# Editing an antibody Fv against an Abiotrophia DUF2922 protein

The target was a DUF2922 domain-containing protein from Abiotrophia, possibly a single domain of it.

Target sequence: MTNLYYFEELPEEAQKMAVAFFQDQMRDDPVGYDLSQAEAEIMAGHYLLDVCGHPVLHISDHKKRTAPVALGRKS

Starting Fv, numbered sequentially along each chain: VH: DVQLQESGPGLVKPSQSLSLTCTVTGYISRKHYSFNWIRQFPGNELEWMGYIDVDGDTYYNPSLKSRISITRDTSKNQFFLQLNPVTTEDTATYYCARENQFYLIFFYWGQGTLVTVSA VL: DIKMTQSPSLMSASPGEKVTMTCSASSSINGVYWYQQKPRSSPKPWIYLTPILASGVPARFSGSGSGTSYSLTISSMEAEDAATYYCQQAYSDSRTFGAGTKLEIK

Modelled complex:
Amino acid sequence: MTNLYYFEELPEEAQKMAVAFFQDQMRDDPVGYDLSQAEAEIMAGHYLLDVCGHPVLHISDHKKRTAPVALGRKS
Amino acid sequence: DVQLQESGPGLVKPSQSLSLTCTVTGYISRKHYSFNWIRQFPGNELEWMGYIDVDGDTYYNPSLKSRISITRDTSKNQFFLQLNPVTTEDTATYYCARENQFYLIFFYWGQGTLVTVSA
Amino acid sequence: DIKMTQSPSLMSASPGEKVTMTCSASSSINGVYWYQQKPRSSPKPWIYLTPILASGVPARFSGSGSGTSYSLTISSMEAEDAATYYCQQAYSDSRTFGAGTKLEIK
């Protein structure tokens, strides 16, 4: 079971990685999209993220999962 | 660049089946993409019909669940809509669109194909 | 299923006027997506997750709101802004569009 975190629960280094994910991963998609720091934080706030700051699960989808998801700690 | 193009018959009789193809070019397969069918009625109202993701999992608008099937042929980068049976109320412009599941927005749309259902 | 209600259905504005249109959800959501559509064209992504402008969208556009109430604002109307604007939710497993607001230039 992978531990998942809200963006606000992550240490600063993982928060920076989450921001970079949305800024850099979208350049891989040819959407032509430039997120500011604040906009990337808004995007990251819609996800549960792993300890490294990579988005794993949209928060609305978490409520619909049948398997337990550990938030911030092992369940 | 990613391009989507709808194709299929423009005229279908009531009680028959509507079948459309979305052909995608310039596409790199990624787990976070889904391919959607969206239609626009003559009064300009938009209706999301459903999607298929790159794993082949489907989700349909509950209002269409008994009539809709979305499938794919990954070897040809094609996605298919089947709606059966149709009535004149299914007359609409049909679009295929790609959603990036991290942004949840339909950024790439086809040009649309008008399907008229009439006797 | 979350219903999206747009208001007004039709509006007009002169060049330079401030324009505001609204989008209401039947239950609380996390943000809305806006599309611009001109005649004989597919919808184009315009604003996503409430305040984020899509690439190439002029800075005179803005989005705001939370919960069940959202809006799109044009600070100063230009002729090229005449179009139909649709809001959309993706909070649930479904995607639901509003009926659209048609914006005309006077």

All structures and outcomes here are computed predictions, and none has been tested experimentally.

## Heavy Y to F at position 103, light I to L at 52 and Y to T at 91

Swapping in these three residues was predicted to make a stronger binder, and the variant became the current lead. In CDR-H3, heavy F103 gave up the tyrosine's hydrogen bond to the target's F22 backbone but stayed against M26 and M43 and reached Q25. A plain ring plausibly suits those greasy methionines. Light L52 kept the target's E39 and traded M43 for I42. Light T91 lost a backbone hydrogen bond to the target's S60, while neighbouring light S92 gained one to D61. No single edit could be credited.

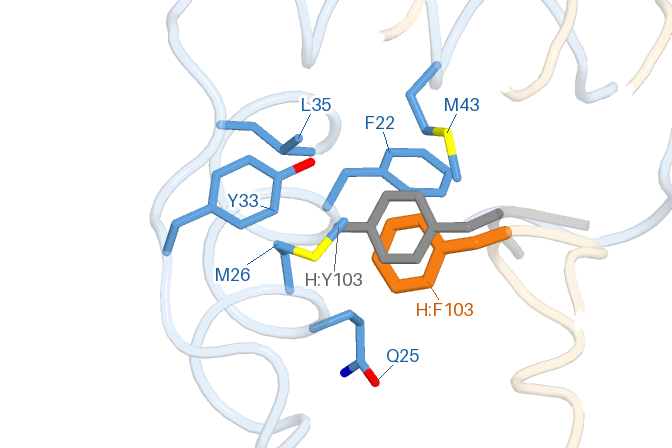
Heavy Y to F at position 103, with the old side chain gray, the new one orange and target residues including F22, Q25, M26 and M43 blue. Each close-up shows one of several predicted models, with close polar atoms joined by dashes; the text counts only contacts that most of the models share.

## Heavy R to Y at position 98, light L to T at 52

For this variant, the predicted affinity declined, and the current lead stood. Heavy R98 had formed a salt bridge with the target's D29, and light L52 had rested against helical E39 and I42. The variant could not be placed reliably on the target, so there were no trustworthy new contacts to explain the loss.

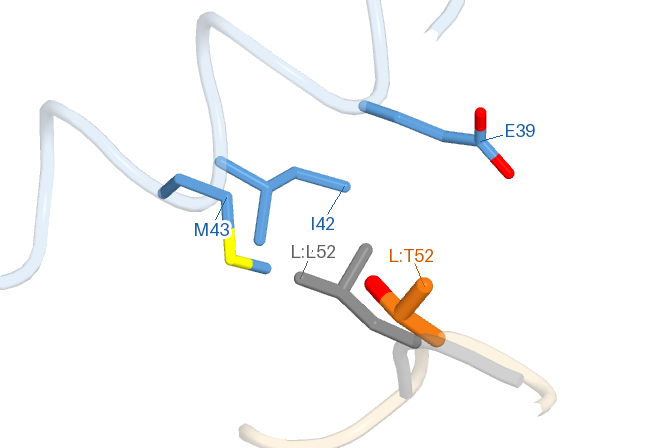
Light L to T at position 52, beside target E39, I42 and M43.

## Heavy F to Y at position 102 and L to R at 104

After these CDR-H3 edits, the computed affinity was higher, and both were carried forward. Heavy Y102 kept the phenylalanine's contacts with target F21, Q25 and P55 and its backbone hydrogen bond to Y47, and added packing against F22 and Y47. Heavy L104 had simply leaned on the target's H58. Arginine did that too, while hydrogen bonding to H58 and S60 and forming a salt bridge with D61. A long cation seemed well matched to this polar patch, though either edit could have contributed.

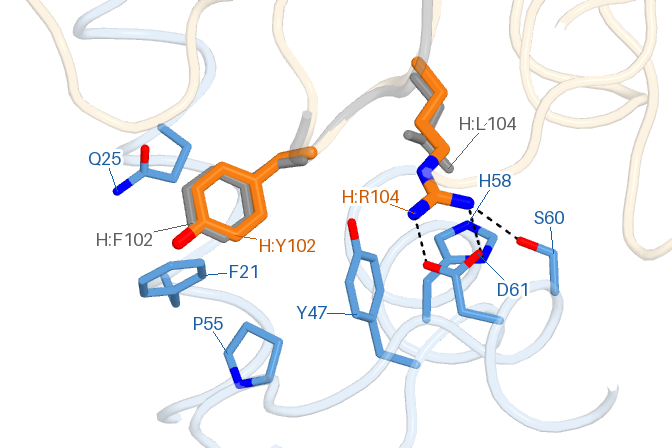
Heavy F to Y at position 102 and L to R at 104, with target F21, Q25, Y47, P55, H58, S60 and D61.

## Heavy Y to W at position 102, light G to A at 31

Introducing this pair gave a stronger binder in the prediction, and it took over as the current lead. Heavy W102 occupied much the same site as tyrosine, against target F21, Q25, Y47 and P55, although F22 dropped away. Light A31, in CDR-L1, only grazed the target's H46, as glycine had. Nearby, heavy Q101 gained a backbone hydrogen bond to target Y47, and heavy Y108 a hydrogen bond to D29. The benefit may have come from better seating of CDR-H3, since the edited residues' own contacts explained little.

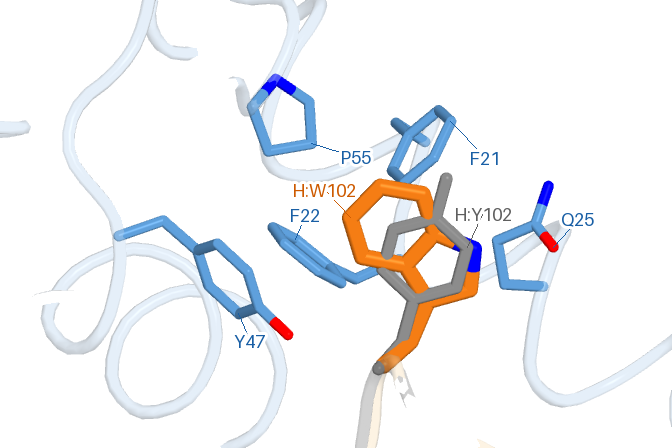
Heavy Y to W at position 102, among target F21, F22, Q25, Y47 and P55.

## Heavy F to K at position 103, light S to Y at 92

For this variant, the modelled affinity fell sharply, and neither edit was kept. Heavy K103 found a salt bridge with target D29 and still touched M26, but lost the ring's contacts with Q25 and M43. Light Y92 kept the backbone hydrogen bond to target D61 and lay against D61 and K64, without serine's side-chain bond. Putting a charge beside the methionines was a likely cost, though the light-chain edit may have shared the blame.

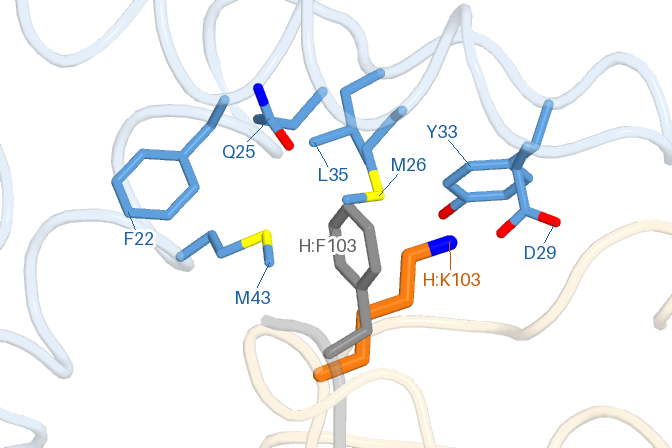
Heavy F to K at position 103, with target residues including Q25, M26, D29 and M43.

## Heavy W to Y at position 102, light D to G at 93

After these edits, the predicted affinity was lower, so the current lead stayed. Heavy Y102 retained the tryptophan's partners and regained target F22. In CDR-L3, light D93 had been making a salt bridge with the target's helical K64, and glycine offered nothing in its place. That lost charge pair was a plausible cause, but the pairing also undid part of an earlier gain by removing tryptophan.

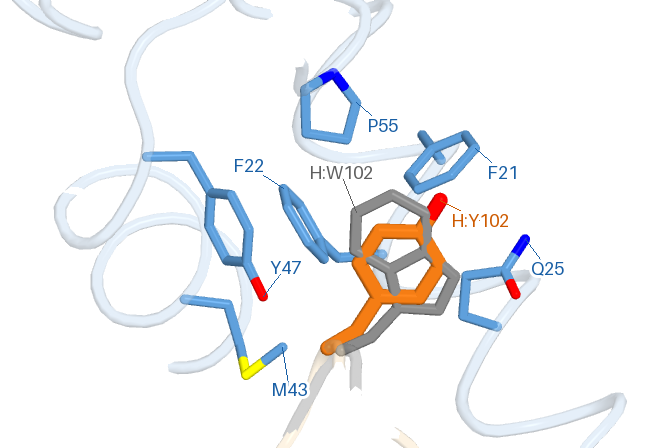
Heavy W to Y at position 102, with target F21, F22, Q25, M43, Y47 and P55.

## Heavy I to F at position 28 and H to N at 32, light D to G at 93

Making these three edits was expected to weaken binding, and they were dropped. In CDR-H1, heavy position 28 made no lasting contact with either side chain, and heavy N32 lost the histidine's faint touch on target Q25. Light G93 again forfeited the salt bridge to target K64. Both variants with that glycine had done worse, which suggested the aspartate mattered without isolating it.

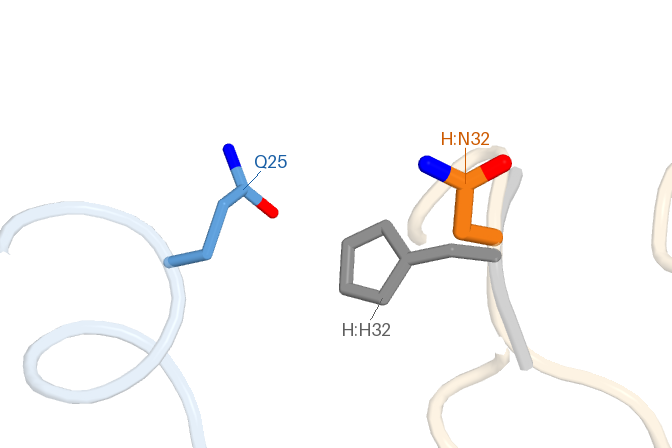
Heavy H to N at position 32, near target Q25.

## Heavy R to N at position 98 and W to V at 102

For this variant, the computed affinity held roughly steady, and the current lead was retained. Heavy N98 lost the salt bridge to target D29, but heavy Y33 picked up a hydrogen bond to that aspartate. Heavy V102 lay against target F22, Q25 and L71, leaving F21 and P55, and preserved the backbone hydrogen bond to Y47. A large ring was apparently dispensable here, perhaps because the main chain did part of the anchoring.

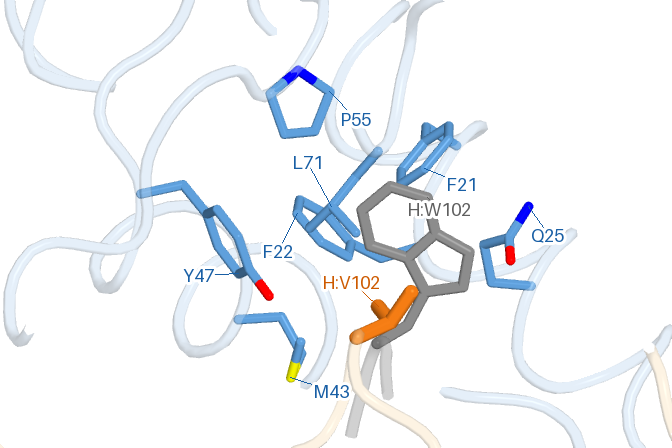
Heavy W to V at position 102, with target residues including F21, F22, Q25, Y47 and L71.

## Heavy R to S at position 98

After this edit, the predicted affinity was about the same, and arginine stayed. Serine did not reach target D29, and heavy Y33 again supplied a hydrogen bond to it. Tested alone, the salt bridge appeared replaceable, possibly because that tyrosine compensated.

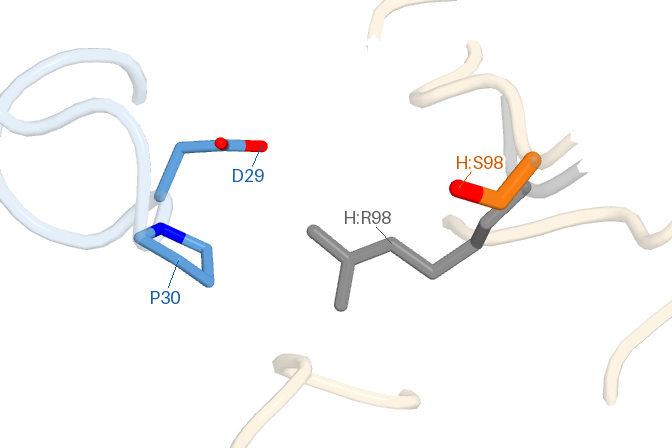
Heavy R to S at position 98, near target D29 and P30.

## Light Y to R at position 48

Swapping arginine into this framework position left a weaker binder in the model, and it was not adopted. Like tyrosine, it hydrogen bonded to target Y33. However, light L53 lost its backbone bond to that residue, and the bonds from heavy Y108 to target D29 and light T91 to target K64 also went. A flexible, charged side chain probably supported the surrounding interface less well than the ring.

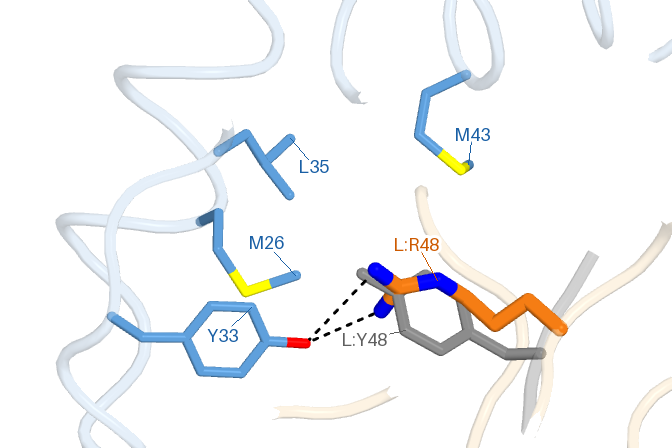
Light Y to R at position 48, with target M26, Y33, L35 and M43.

## Heavy F to L at position 103, light L to F at 49

For this variant, the modelled affinity dropped, leaving the current lead in place. Heavy L103 still met target M26 and M43 but lost Q25. Light F49, in CDR-L2, added target Y47 to the leucine's M43 and H46. Meanwhile, light Y48 and L53 both lost their hydrogen bonds to target Y33. Moving the ring from one chain to the other may have shifted the fit around M43, even though both positions stayed hydrophobic.

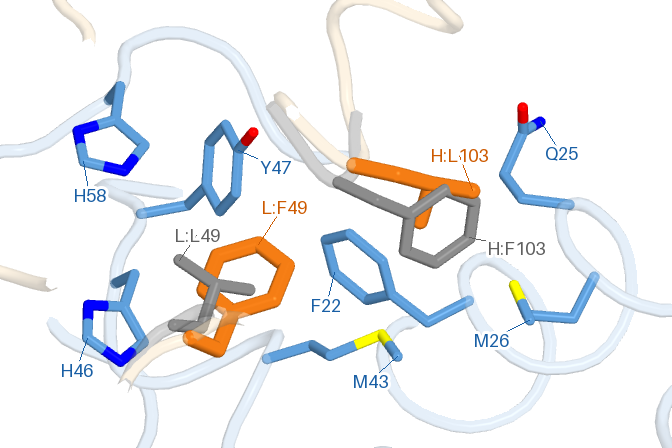
Heavy F to L at position 103 and light L to F at 49, with target residues including Q25, M26, M43, H46 and Y47.

## Heavy R to Y at position 30

After this CDR-H1 edit, the computed affinity was lower, and the edit was discarded. Arginine had formed a salt bridge with the target's helical D28, whereas tyrosine found no stable partner. Heavy N100 also lost its hydrogen bond to target D29. With no other edit involved, this pointed to a real preference for positive charge opposite D28.

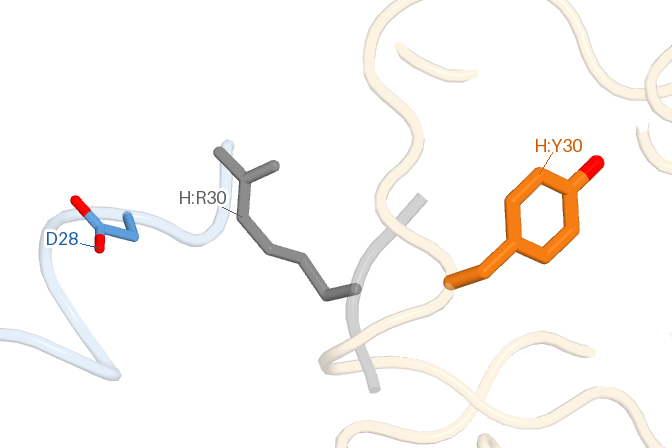
Heavy R to Y at position 30, near target D28.

## Heavy R to Q at position 30 and R to S at 104

Replacing both arginines was predicted to weaken binding, so the current lead kept them. Heavy Q30 lost the salt bridge to target D28, and heavy S104 lost its hold on H58, S60 and D61. Neither neutral residue made a lasting contact, consistent with these sites needing both reach and charge.

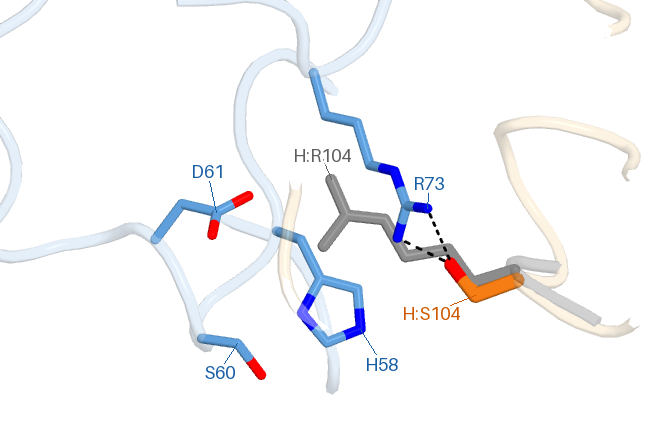
Heavy R to S at position 104, with target H58, S60, D61 and R73.

## Light L to R at position 53

For this CDR-L2 variant, the expected affinity was essentially unchanged, and the edit was not taken up. Both residues hydrogen bonded to target Y33 through the backbone, which likely explained why such different side chains did equally well.

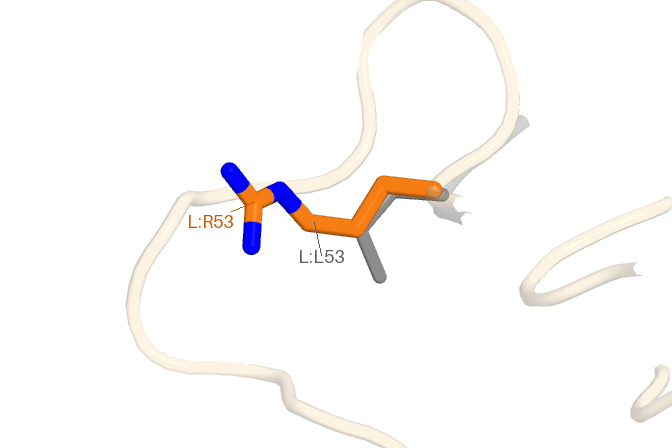
Light L to R at position 53, with no target residue near enough to be drawn.

## Light S to N at position 92

After this CDR-L3 edit, the predicted affinity was higher, and the variant became the current lead. Serine had bonded only to target D61. Asparagine kept the backbone bond there, added a main-chain bond with S60, and lay along D61, H62 and K63, hydrogen bonding to the H62 side chain and the backbones of H62 and K63. Its amide, both donor and acceptor, seemed well suited to this loop-to-helix junction. The gain came even though heavy R104 lost its hydrogen bonds to target H58 and S60.

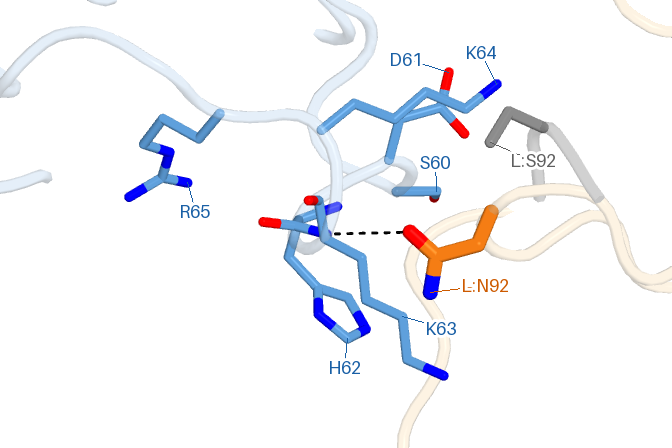
Light S to N at position 92, alongside target residues S60 to R65.

## Heavy R to Y at position 104

Putting tyrosine here gave a far weaker binder in the prediction, and the current lead stood. The ring still rested against target H58, but the salt bridge to D61 became a neutral hydrogen bond. Since the packing survived, the positive charge was probably what mattered most.

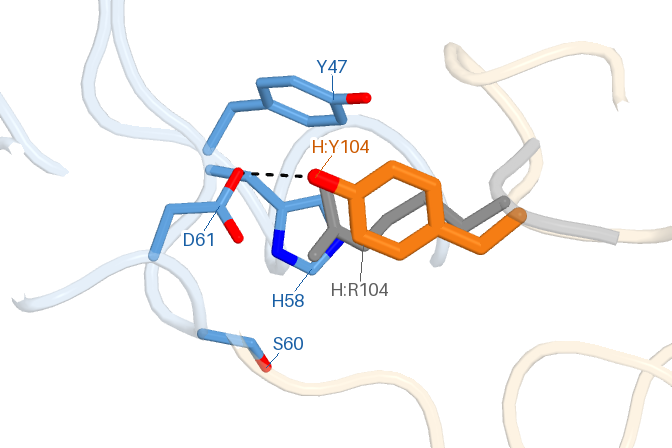
Heavy R to Y at position 104, with target Y47, H58, S60 and D61.

## The best design and what the target wants

The best design carried heavy W102, F103 and R104 with light A31, L52, T91 and N92. It was predicted to bind far better than the starting Fv, with a confidently modelled interface.

Final sequence: VH: DVQLQESGPGLVKPSQSLSLTCTVTGYISRKHYSFNWIRQFPGNELEWMGYIDVDGDTYYNPSLKSRISITRDTSKNQFFLQLNPVTTEDTATYYCARENQWFRIFFYWGQGTLVTVSA VL: DIKMTQSPSLMSASPGEKVTMTCSASSSINAVYWYQQKPRSSPKPWIYLTPLLASGVPARFSGSGSGTSYSLTISSMEAEDAATYYCQQATNDSRTFGAGTKLEIK

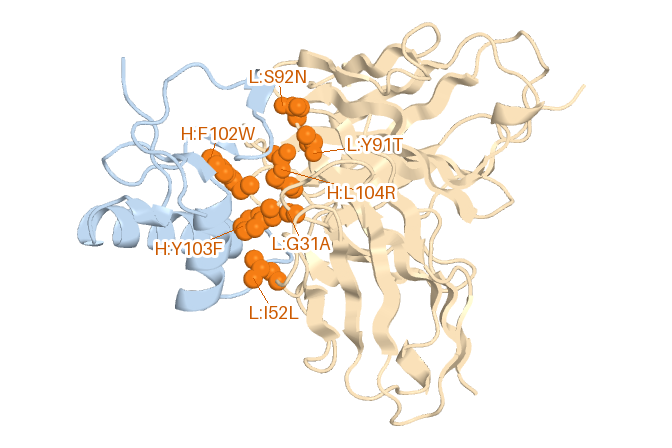
The whole final complex, with the target pale blue, the binder pale orange and side chains that differ from the start as orange spheres.

The predictions favored a hydrophobic centre with matched charges around it. Heavy W102 lay among target F21, F22, Y47 and P55 and bonded to Y47 through its backbone, although valine was tolerated in one paired variant. Heavy F103, light Y48 and light L49 covered the patch around target M26 and M43, with light L52 against I42. Around this centre, single edits supported arginine at heavy 104 for target D61, arginine at heavy 30 for D28, and asparagine at light 92 for the stretch from S60 to K63. An acid at light 93, facing target K64, also looked useful, though it was never tested alone.

The predictions argued against neutralizing heavy 30 or 104 and against arginine at light 48. Less certainly, they disfavored lysine at heavy 103, glycine at light 93, and exchanging the ring and leucine between heavy 103 and light 49. There was more freedom at light 53, which bound through its backbone, and at heavy 98, where small polar residues were tolerated.